A minibinder against a CHY-type domain

The surface this binder covers is made of two helical stretches and neighbouring loops, with charged side chains scattered among aromatic and aliphatic ones. It belongs to a CHY-type domain-containing protein from Debaryomycetaceae, and the sequence may be just one domain of that protein. The binder is a helical miniprotein of 75 residues.

Target sequence: MTKSEFQIQKISPNISLIGQLVDNHTRCTHYHTKLDIIAIKFKCCNNYYPCFKCHQESTNHEPDRFDKNDNTTKAVLCGNCVNELTVTEYLNCGYTCTYCGGQFNPGCSLHYEIYFNN

Starting binder: NAAAMMALRRWIFEQSLRRFRRLGSLERRAVRRVTRRMKRRAIRKFGRQFSRAEIEDQTDAAAVLAKRRWREENQ

Co-folded model of the target and the binder:
């Protein structure tokens, strides 16, 4: 049981987003408030997903994560402006995109241990 | 309520890990069954303090973390 239906959106030539997407701003069936405008790159496959549930439903492997102190790898995608942030840029941004000013969901911090390695 | 959230997260994680240890493997169907059972138990235990949606979300997150811990233990 099965496979959940998922989509692949080409955000740019080098950026693809995979998940149960409900709009063009990285919202998915699991998290779709106005503040749910990020996607996370998973180290295991180097693809962006709106959330860990989207990753789980679209892959056959366990999630792996970039280091929380990684200041060079682009691993967070802003759904408003499609700019990428490094892990440290995202963790230090005060829930506000450093490029466009879009507001991110502070509740995502409850899942940081899933997304980023200590 | 931060203390209550921490208690919810810790309890779910520990219970999930205990059940995964008993399984001896992380077959997808079995893990899904454990997670569903954990959601029901957590709602019964914490449902006065948190919504069903909050509890289910934390249970799903705890399952990921417990599977990761189990894999580390069995490497």
């Amino acid at each position: 049981m099965t496979k959940s239906e998922f989509q692949i959106q080409k955000i740019s030539p080098n950026i693809s987003l995979i998940g149960q997407l409900v709009d063009n701003h990285t919202r998915c069936t699991h998290y779709h408030t106005k503040l749910d405008i990020i996607a996370i790159k998973f180290k295991c496959c180097n693809n962006y997903y709106p959330c860990f549930k989207c990753h789980q439903e679209s892959t056959n492997h366990e999630p792996d994560r970039f280091d929380k102190n990684d200041n060079t790898t682009k691993a967070v995608l802003c759904g408003n402006c499609v700019n990428e942030l490094t892990v440290t840029e995202y963790l230090n941004c005060g829930y506000t995109c450093t490029y466009c000013g879009g507001q991110f969901n502070p509740g995502c911090s409850l899942h940081y241990e899933i997304y980023f390695n200590n | 309520n931060a203390a209550a959230m921490m208690a919810l997260r810790r309890w779910i994680f520990e219970q999930s890990l205990r059940r995964f240890r008993r399984l001896g493997s992380l077959e997808r169907r079995a893990v899904r069954r454990v997670t569903r059972r954990m959601k029901r138990r957590a709602i019964r235990k914490f449902g006065r303090q948190f919504s069903r949606a909050e509890i289910e979300d934390q249970t799903d997150a705890a399952a990921v973390l417990a599977k990761r811990r189990w894999r580390e233990e069995n490497q």

All structures and outcomes here are computed, and none has been tested by experiment. Each round edits the best design so far, called the template, and is compared with it.

At the start, the binder's third helix makes most of the contacts. Its D57 and D60 pair with target K53, its V64 and L65 rest against target I114, its K67 and R71 pair with target E62, and its R68 lies beside target R65. From the first two helices, binder R9 and R28 hydrogen-bond to the target's backbone.

How should R28Y/D60L rank against the template? Far below it in predicted binding. In the template, binder R28 hydrogen-bonds to the backbone of target Q56 and T59, while binder D60 lies against target F52 and K53 and forms a salt bridge with that lysine. Leucine cannot supply the charge, and tyrosine has fewer hydrogen-bond donors than arginine. The variant has no reliable placement, so either loss could be responsible.

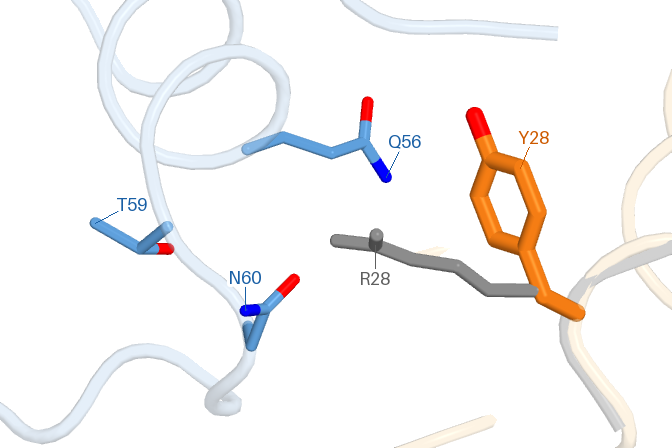
R28Y near target Q56, T59 and N60, with the variant laid onto the earlier pose; the old side chain is gray, the new one orange and the target's residues blue. Throughout, dashed lines are the polar contacts of just the one model drawn; some don't hold up in repeat predictions, and the text doesn't count them.

Would D60N/R68M hurt the binder's grip? Yes, it is predicted to weaken it greatly, and the pose becomes uncertain. Asparagine keeps the shape of binder D60 but lacks the charge that pairs with target K53. Methionine removes the like charge that binder R68 holds near target R65, but also the side-chain donors that can reach the backbone of target E113. Any relief from repulsion seems to be outweighed.

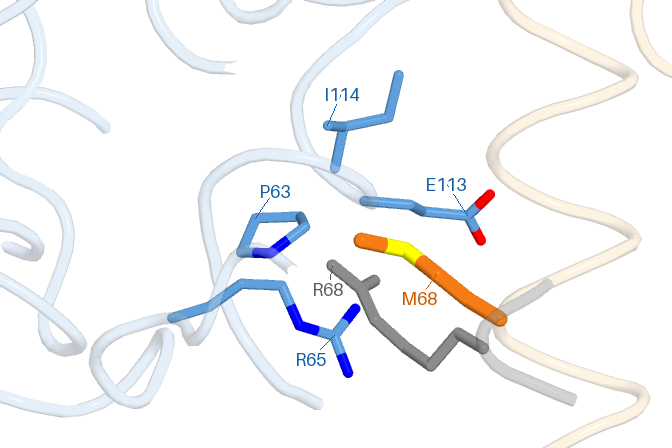
R68M beside target P63, R65, E113 and I114.

Does E27S/K67R bind more tightly or more loosely? More tightly, by prediction, and it becomes the template. Binder position 27 sits in a loop and has no lasting contact with the target as either residue. At binder position 67, arginine keeps the salt bridge that lysine made with target E62. The contacts do not explain the gain, and neither edit can claim it alone.

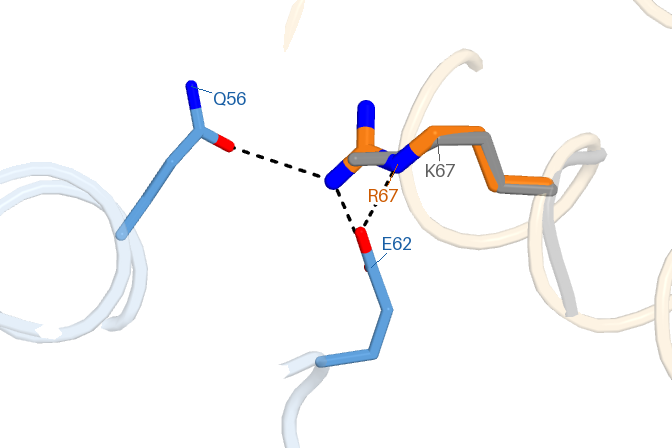
K67R with target Q56 and E62.

Does T59V/R68Y tend to improve or spoil binding? It is predicted to improve it, and both edits are carried forward. Binder position 59, on the third helix, stays clear of the target. Binder Y68 lies against target P63, R65 and I114 and hydrogen-bonds to the backbone of I114, while binder R71 gains a hydrogen bond to the backbone of target P63. Tyrosine plausibly suits this spot because it offers a broad ring and a hydrogen-bond donor without putting a positive charge beside R65, though T59V may contribute too.

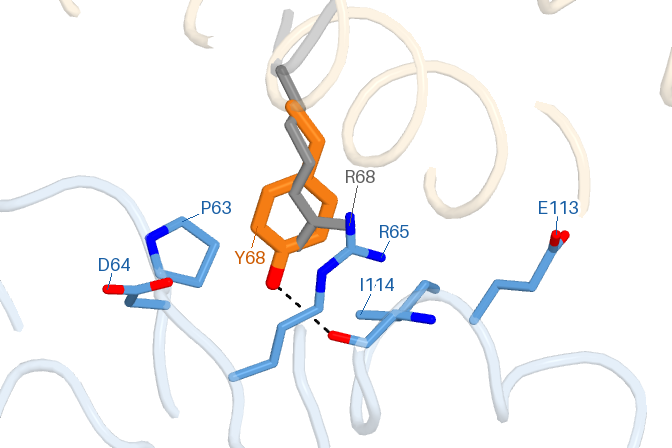
R68Y among target P63, D64, R65, E113 and I114.

Where does Y68N/R71Y rank against this new template? Far below it in the prediction, with no dependable pose. Asparagine is probably too short to cover the target P63, R65 and I114 as binder Y68 does. Binder R71 had rested on target E62 and bonded to the backbone of P63, and a tyrosine there brings no positive charge to the acidic neighbour.

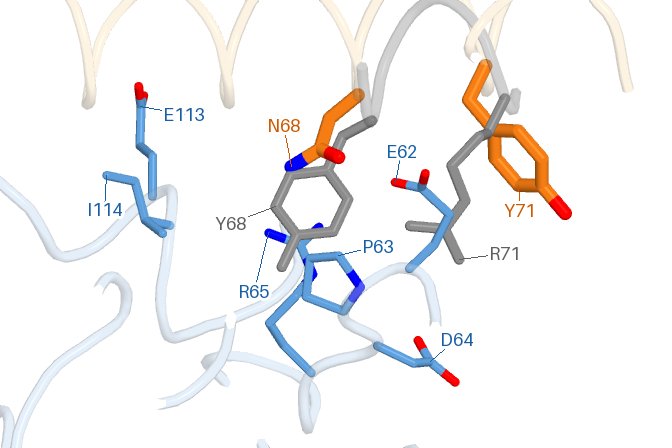
Y68N and R71Y with target E62, P63, D64, R65, E113 and I114.

Would R28Y/R71A loosen the binder's hold? Yes, the expected weakening is large. In this template binder R28 only grazes target N60, and the tyrosine only grazes target Q56. Alanine at binder position 71 gives up the contacts with target E62 and P63, and binder R67 loses a hydrogen bond to target Q56. The more visible damage lies around position 71, which suggests that its long side chain matters, although the edits are not separated.

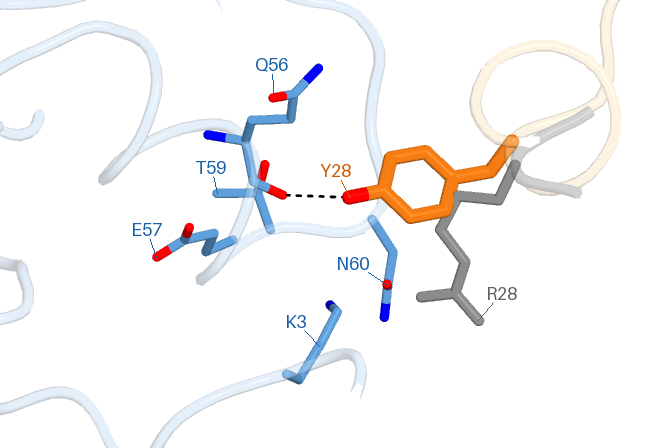
R28Y near target K3, Q56, E57, T59 and N60.

Is L65Q/E72K a tighter or a looser binder? Looser, according to the prediction. Binder L65 lies against target E113 and I114, and glutamine trades that packing for a hydrogen bond to E113. Binder E72 forms a salt bridge with target R65 in the template, whereas lysine finds no steady partner. One polar contact apparently does not repay the lost nonpolar contact and charge pair together.

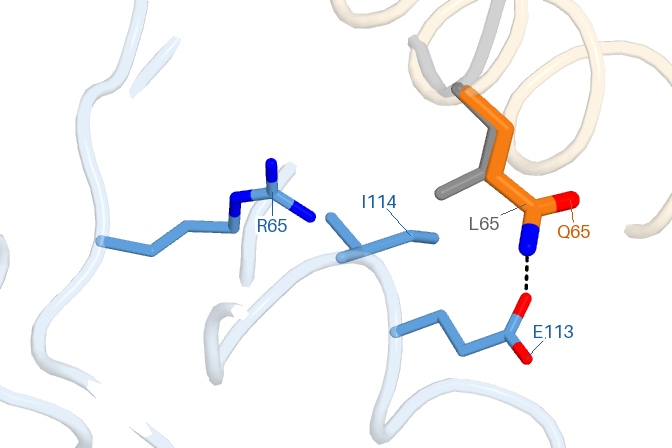
L65Q beside target R65, E113 and I114.

Does A61W/L65K help or harm binding? It is predicted to do great harm, leaving the binder without a convincing position. Binder A61 lightly brushes target F52, H111 and I114, so there may be little room for a tryptophan. Lysine at binder position 65 could in principle pair with target E113, but it replaces the leucine that covers I114. Crowding and lost packing are both possible causes.

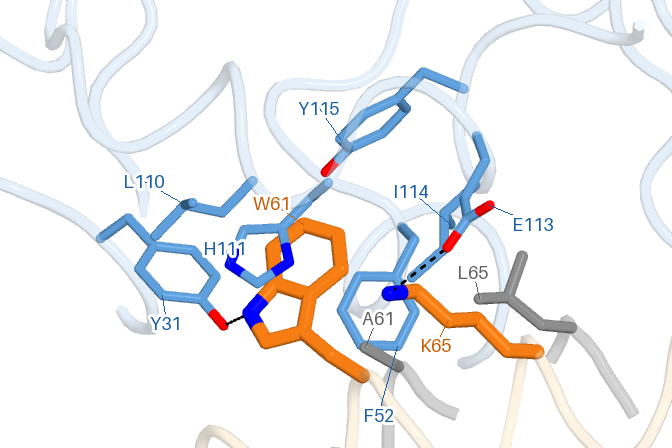
A61W and L65K with target Y31, F52, L110, H111, E113, I114 and Y115.

How should R67E/Y68R be ranked? Far below the template in modelled binding. Binder R67 had a salt bridge with target E62 and a hydrogen bond to Q56, and glutamate instead sets one negative charge beside another. Arginine at binder position 68 bonds to the backbone of target E113 and I114, but again brings a positive charge close to R65 and no longer covers P63. Binder R71 also loses its bond to the P63 backbone. Repulsion at neighbouring positions is a likely explanation.

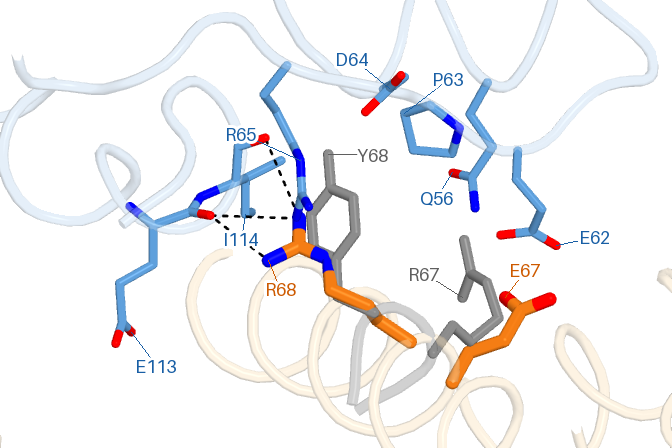
R67E and Y68R with target Q56, E62, P63, D64, R65, E113 and I114.

Would D60R/L65T cost the binder its grip? Yes, predicted binding falls sharply and no pose can be trusted. Arginine at binder position 60 would present a positive charge to target K53, where aspartate made a salt bridge. Threonine at binder position 65 is shorter and more polar than the leucine that reaches target E113 and I114. Either change could unsettle the third helix's fit.

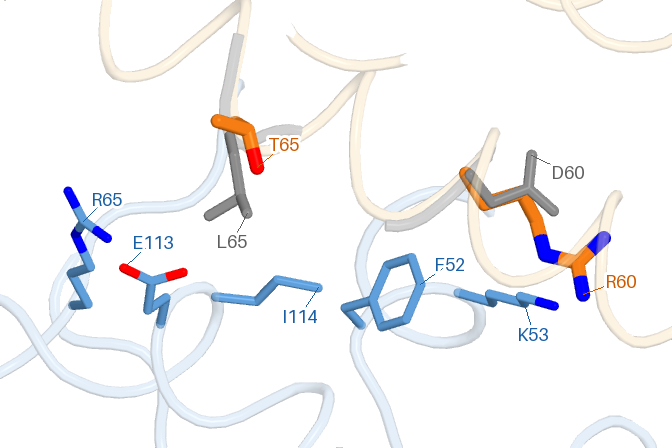
D60R and L65T near target F52, K53, R65, E113 and I114, with the variant laid onto the earlier pose.

Does S16T/R67K hold the target more tightly or more loosely? More tightly, as computed, and it takes over as the template. Binder position 16, on the first helix, makes no steady target contact before or after. Lysine at binder position 67 gives up the hydrogen bond to target Q56 but keeps the contact and salt bridge with E62. Elsewhere, binder R9 settles against target L110, and binder R71 gains a salt bridge with E62.

Position 67 has now gone from lysine to arginine and back, each time with a partner edit and each time in a favoured design. The cautious inference is that either positive residue serves.

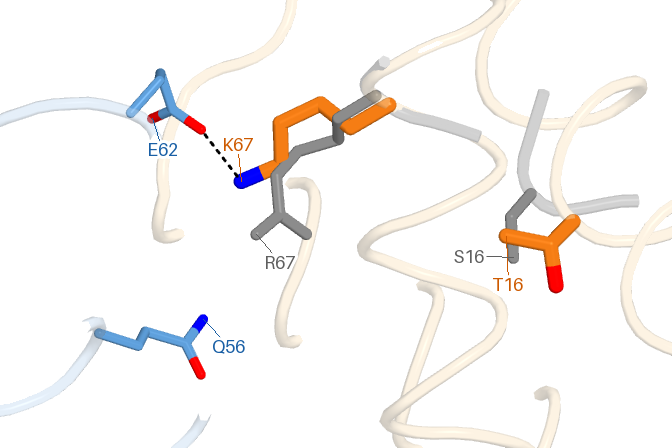
R67K and S16T, shown with target Q56 and E62.

Is R9M/D60N likely to improve or spoil binding? It is predicted to spoil it badly, with no clear docking position. Binder R9 both lies against target L110 and hydrogen-bonds to its backbone, and a methionine side chain could preserve only the packing. D60N again removes the binder's charge opposite target K53. Both designs carrying D60N fare poorly, which casts suspicion on it without isolating it.

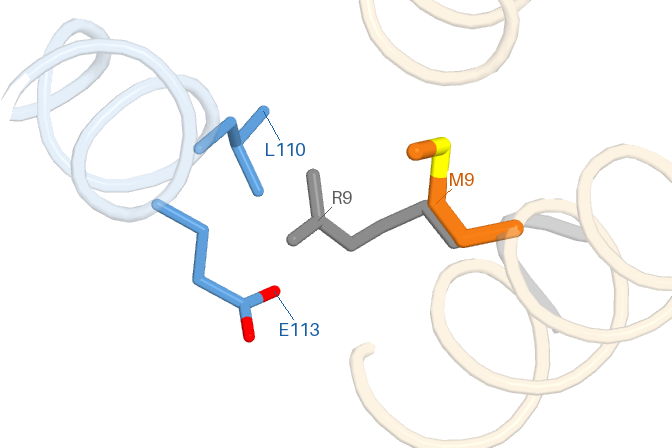
R9M near target L110 and E113, with the variant laid onto the earlier pose.

Where should R32Q/V64H stand relative to the template? Far below it in predicted binding. Binder position 32, on the second helix, has no regular contact with the target in either form. Binder V64 fits against target F52 and I114, but histidine keeps no steady contact there. The pose shifts, and binder R9 no longer rests on target L110. A larger, more polar ring probably fits this nonpolar patch poorly, though an indirect effect of R32Q cannot be excluded.

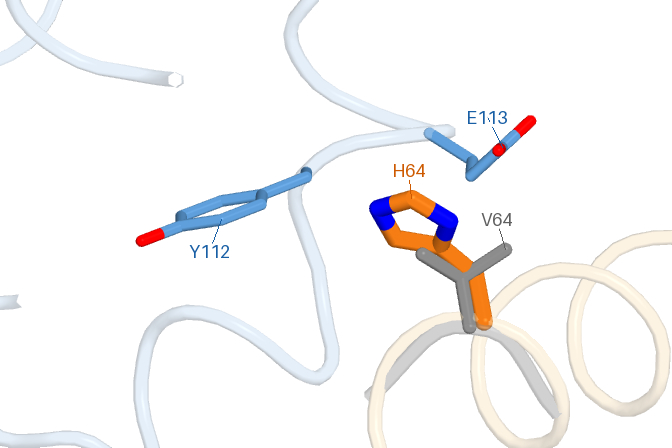
V64H with target Y112 and E113, with the old binder laid onto the new pose.

Would D60M/L65I weaken the grip? Yes, greatly in the prediction, and the binder's placement is unresolved. Methionine at binder position 60 might still lie against target F52, but it cannot form a salt bridge with K53. Isoleucine at binder position 65 stays nonpolar, though its branch near the backbone could alter the fit against target E113 and I114. Since D60 changes too, this says little about isoleucine alone.

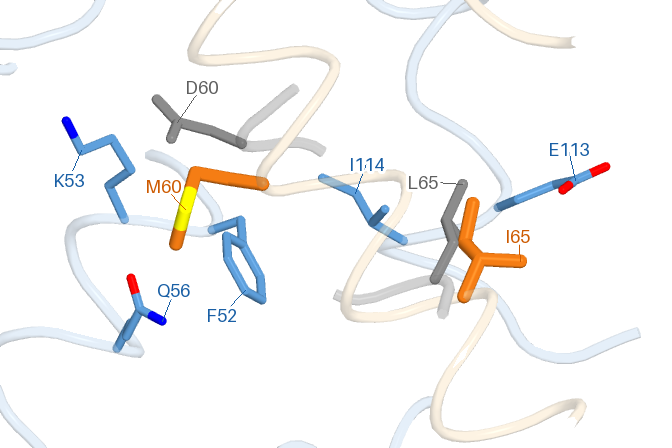
D60M and L65I with target F52, K53, Q56, E113 and I114.

Should A61P/L65K bind more tightly or more loosely? Much more loosely, by computation, and no pose is well supported. Proline lacks the backbone NH that a helix needs, so replacing binder A61 may distort the third helix just where it passes target F52, H111 and I114. L65K again takes the binder's leucine away from target E113 and I114, and its share of the damage is unknown.

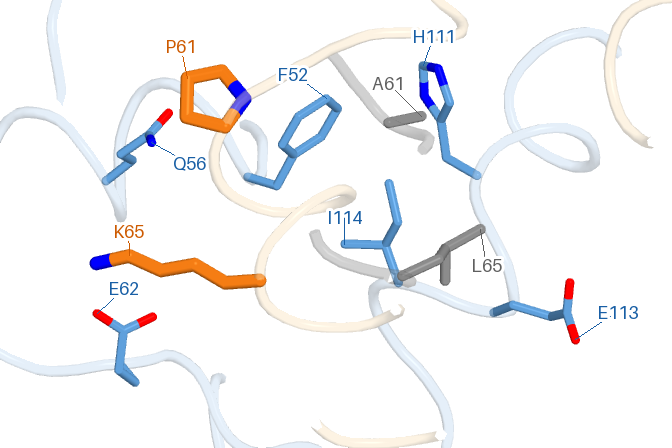
A61P and L65K near target F52, Q56, E62, H111, E113 and I114, with the variant laid onto the earlier pose.

Does R9K/V64E tend to strengthen or undermine binding? It is predicted to undermine it severely, and the model cannot place the binder with confidence. Lysine keeps the charge of binder R9 but may not reproduce its hydrogen bond to the backbone of target L110. Glutamate at binder position 64 would press a charge against target F52 and I114. As with histidine, a polar replacement for the valine looks poorly matched, although it is not tested alone.

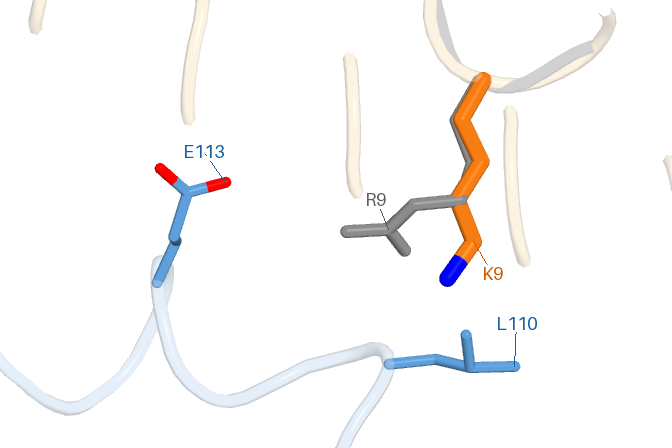
R9K near target L110 and E113, with the variant laid onto the earlier pose.

How does D57Y/L65H rank? Far below the template in expected binding. Binder D57 hydrogen-bonds to target Y31 and H111 and forms a salt bridge with K53. Tyrosine replaces those bonds with packing against target H30, Y31, F52 and K53. Binder H65 touches and hydrogen-bonds to target E113 but leaves I114.

Binder A61 gains contact with target F52, yet binder R28 loses its bond to the backbone of target T59, and binder D60 and Y68 stop resting on target K53 and P63, respectively. The new packing seems a poor exchange for the polar network and the disturbed fit.

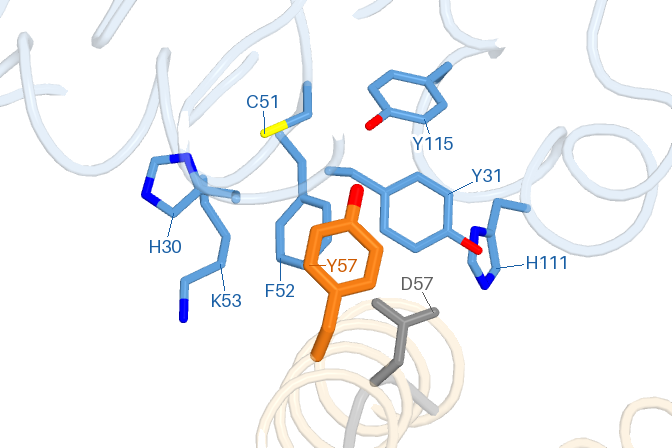
D57Y among target H30, Y31, C51, F52, K53, H111 and Y115.

Would R28H/Y68N hurt the binder's hold? Yes, the predicted loss is large. Binder R28 reaches the backbone of target Q56 and T59 in this template, whereas the shorter histidine makes no steady contact. Asparagine at binder position 68 only skims target R65, giving up the tyrosine's contacts with P63 and I114. Both side chains appear too short for their jobs.

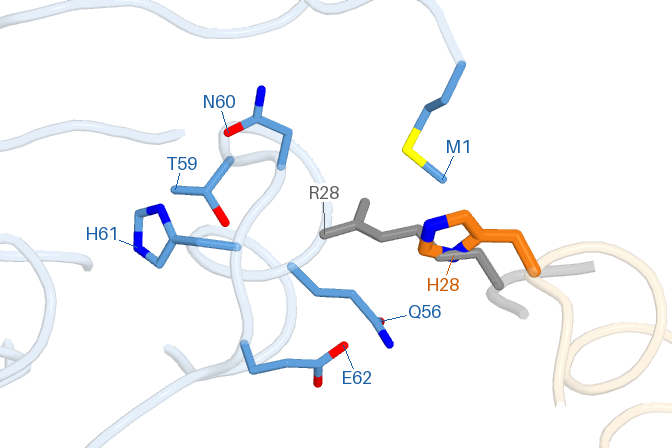
R28H near target M1, Q56, T59, N60, H61 and E62.

The best design overall is the template produced by S16T/R67K. It differs from the start by S16T/E27S/T59V/R68Y, with position 67 back at lysine. Its predicted binding is far better than the starting design's, and its interface is modelled with confidence. Of these edits, only R68Y makes steady contact with the target.

Final binder: NAAAMMALRRWIFEQTLRRFRRLGSLSRRAVRRVTRRMKRRAIRKFGRQFSRAEIEDQVDAAAVLAKYRWREENQ

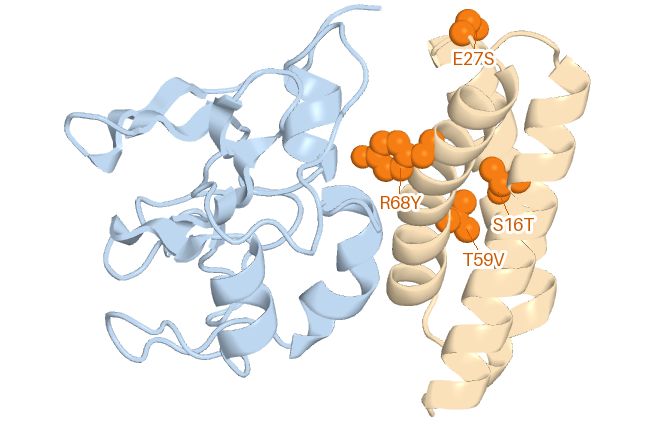
The whole final complex, with the target pale blue, the binder pale orange and the side chains that differ from the start as orange spheres.

What does this target want from a binder? Because the edits come in pairs, the answer at each position is an inference. The predictions favor a third helix with acidic residues at one end of its contact face, nonpolar ones in the middle and basic ones at the other end. Binder D57 and D60 meet target K53, with D57 also bonding to Y31 and H111. A small binder A61, together with V64 and L65, fits the patch around target F52 and I114. Binder Y68 supplies an uncharged ring against target P63, R65 and I114. Lysine or arginine at binder position 67 and arginine at 71 meet target E62, while binder R9 and R28 reach the target's backbone from the other helices.

The predictions disfavor removing the binder's negative charge at 57 or 60, putting tryptophan or proline at 61, introducing polar side chains at 64 or 65, and shortening those at 28, 68 or 71. They also argue against placing a negative charge beside target E62 or a positive one beside target K53 or R65.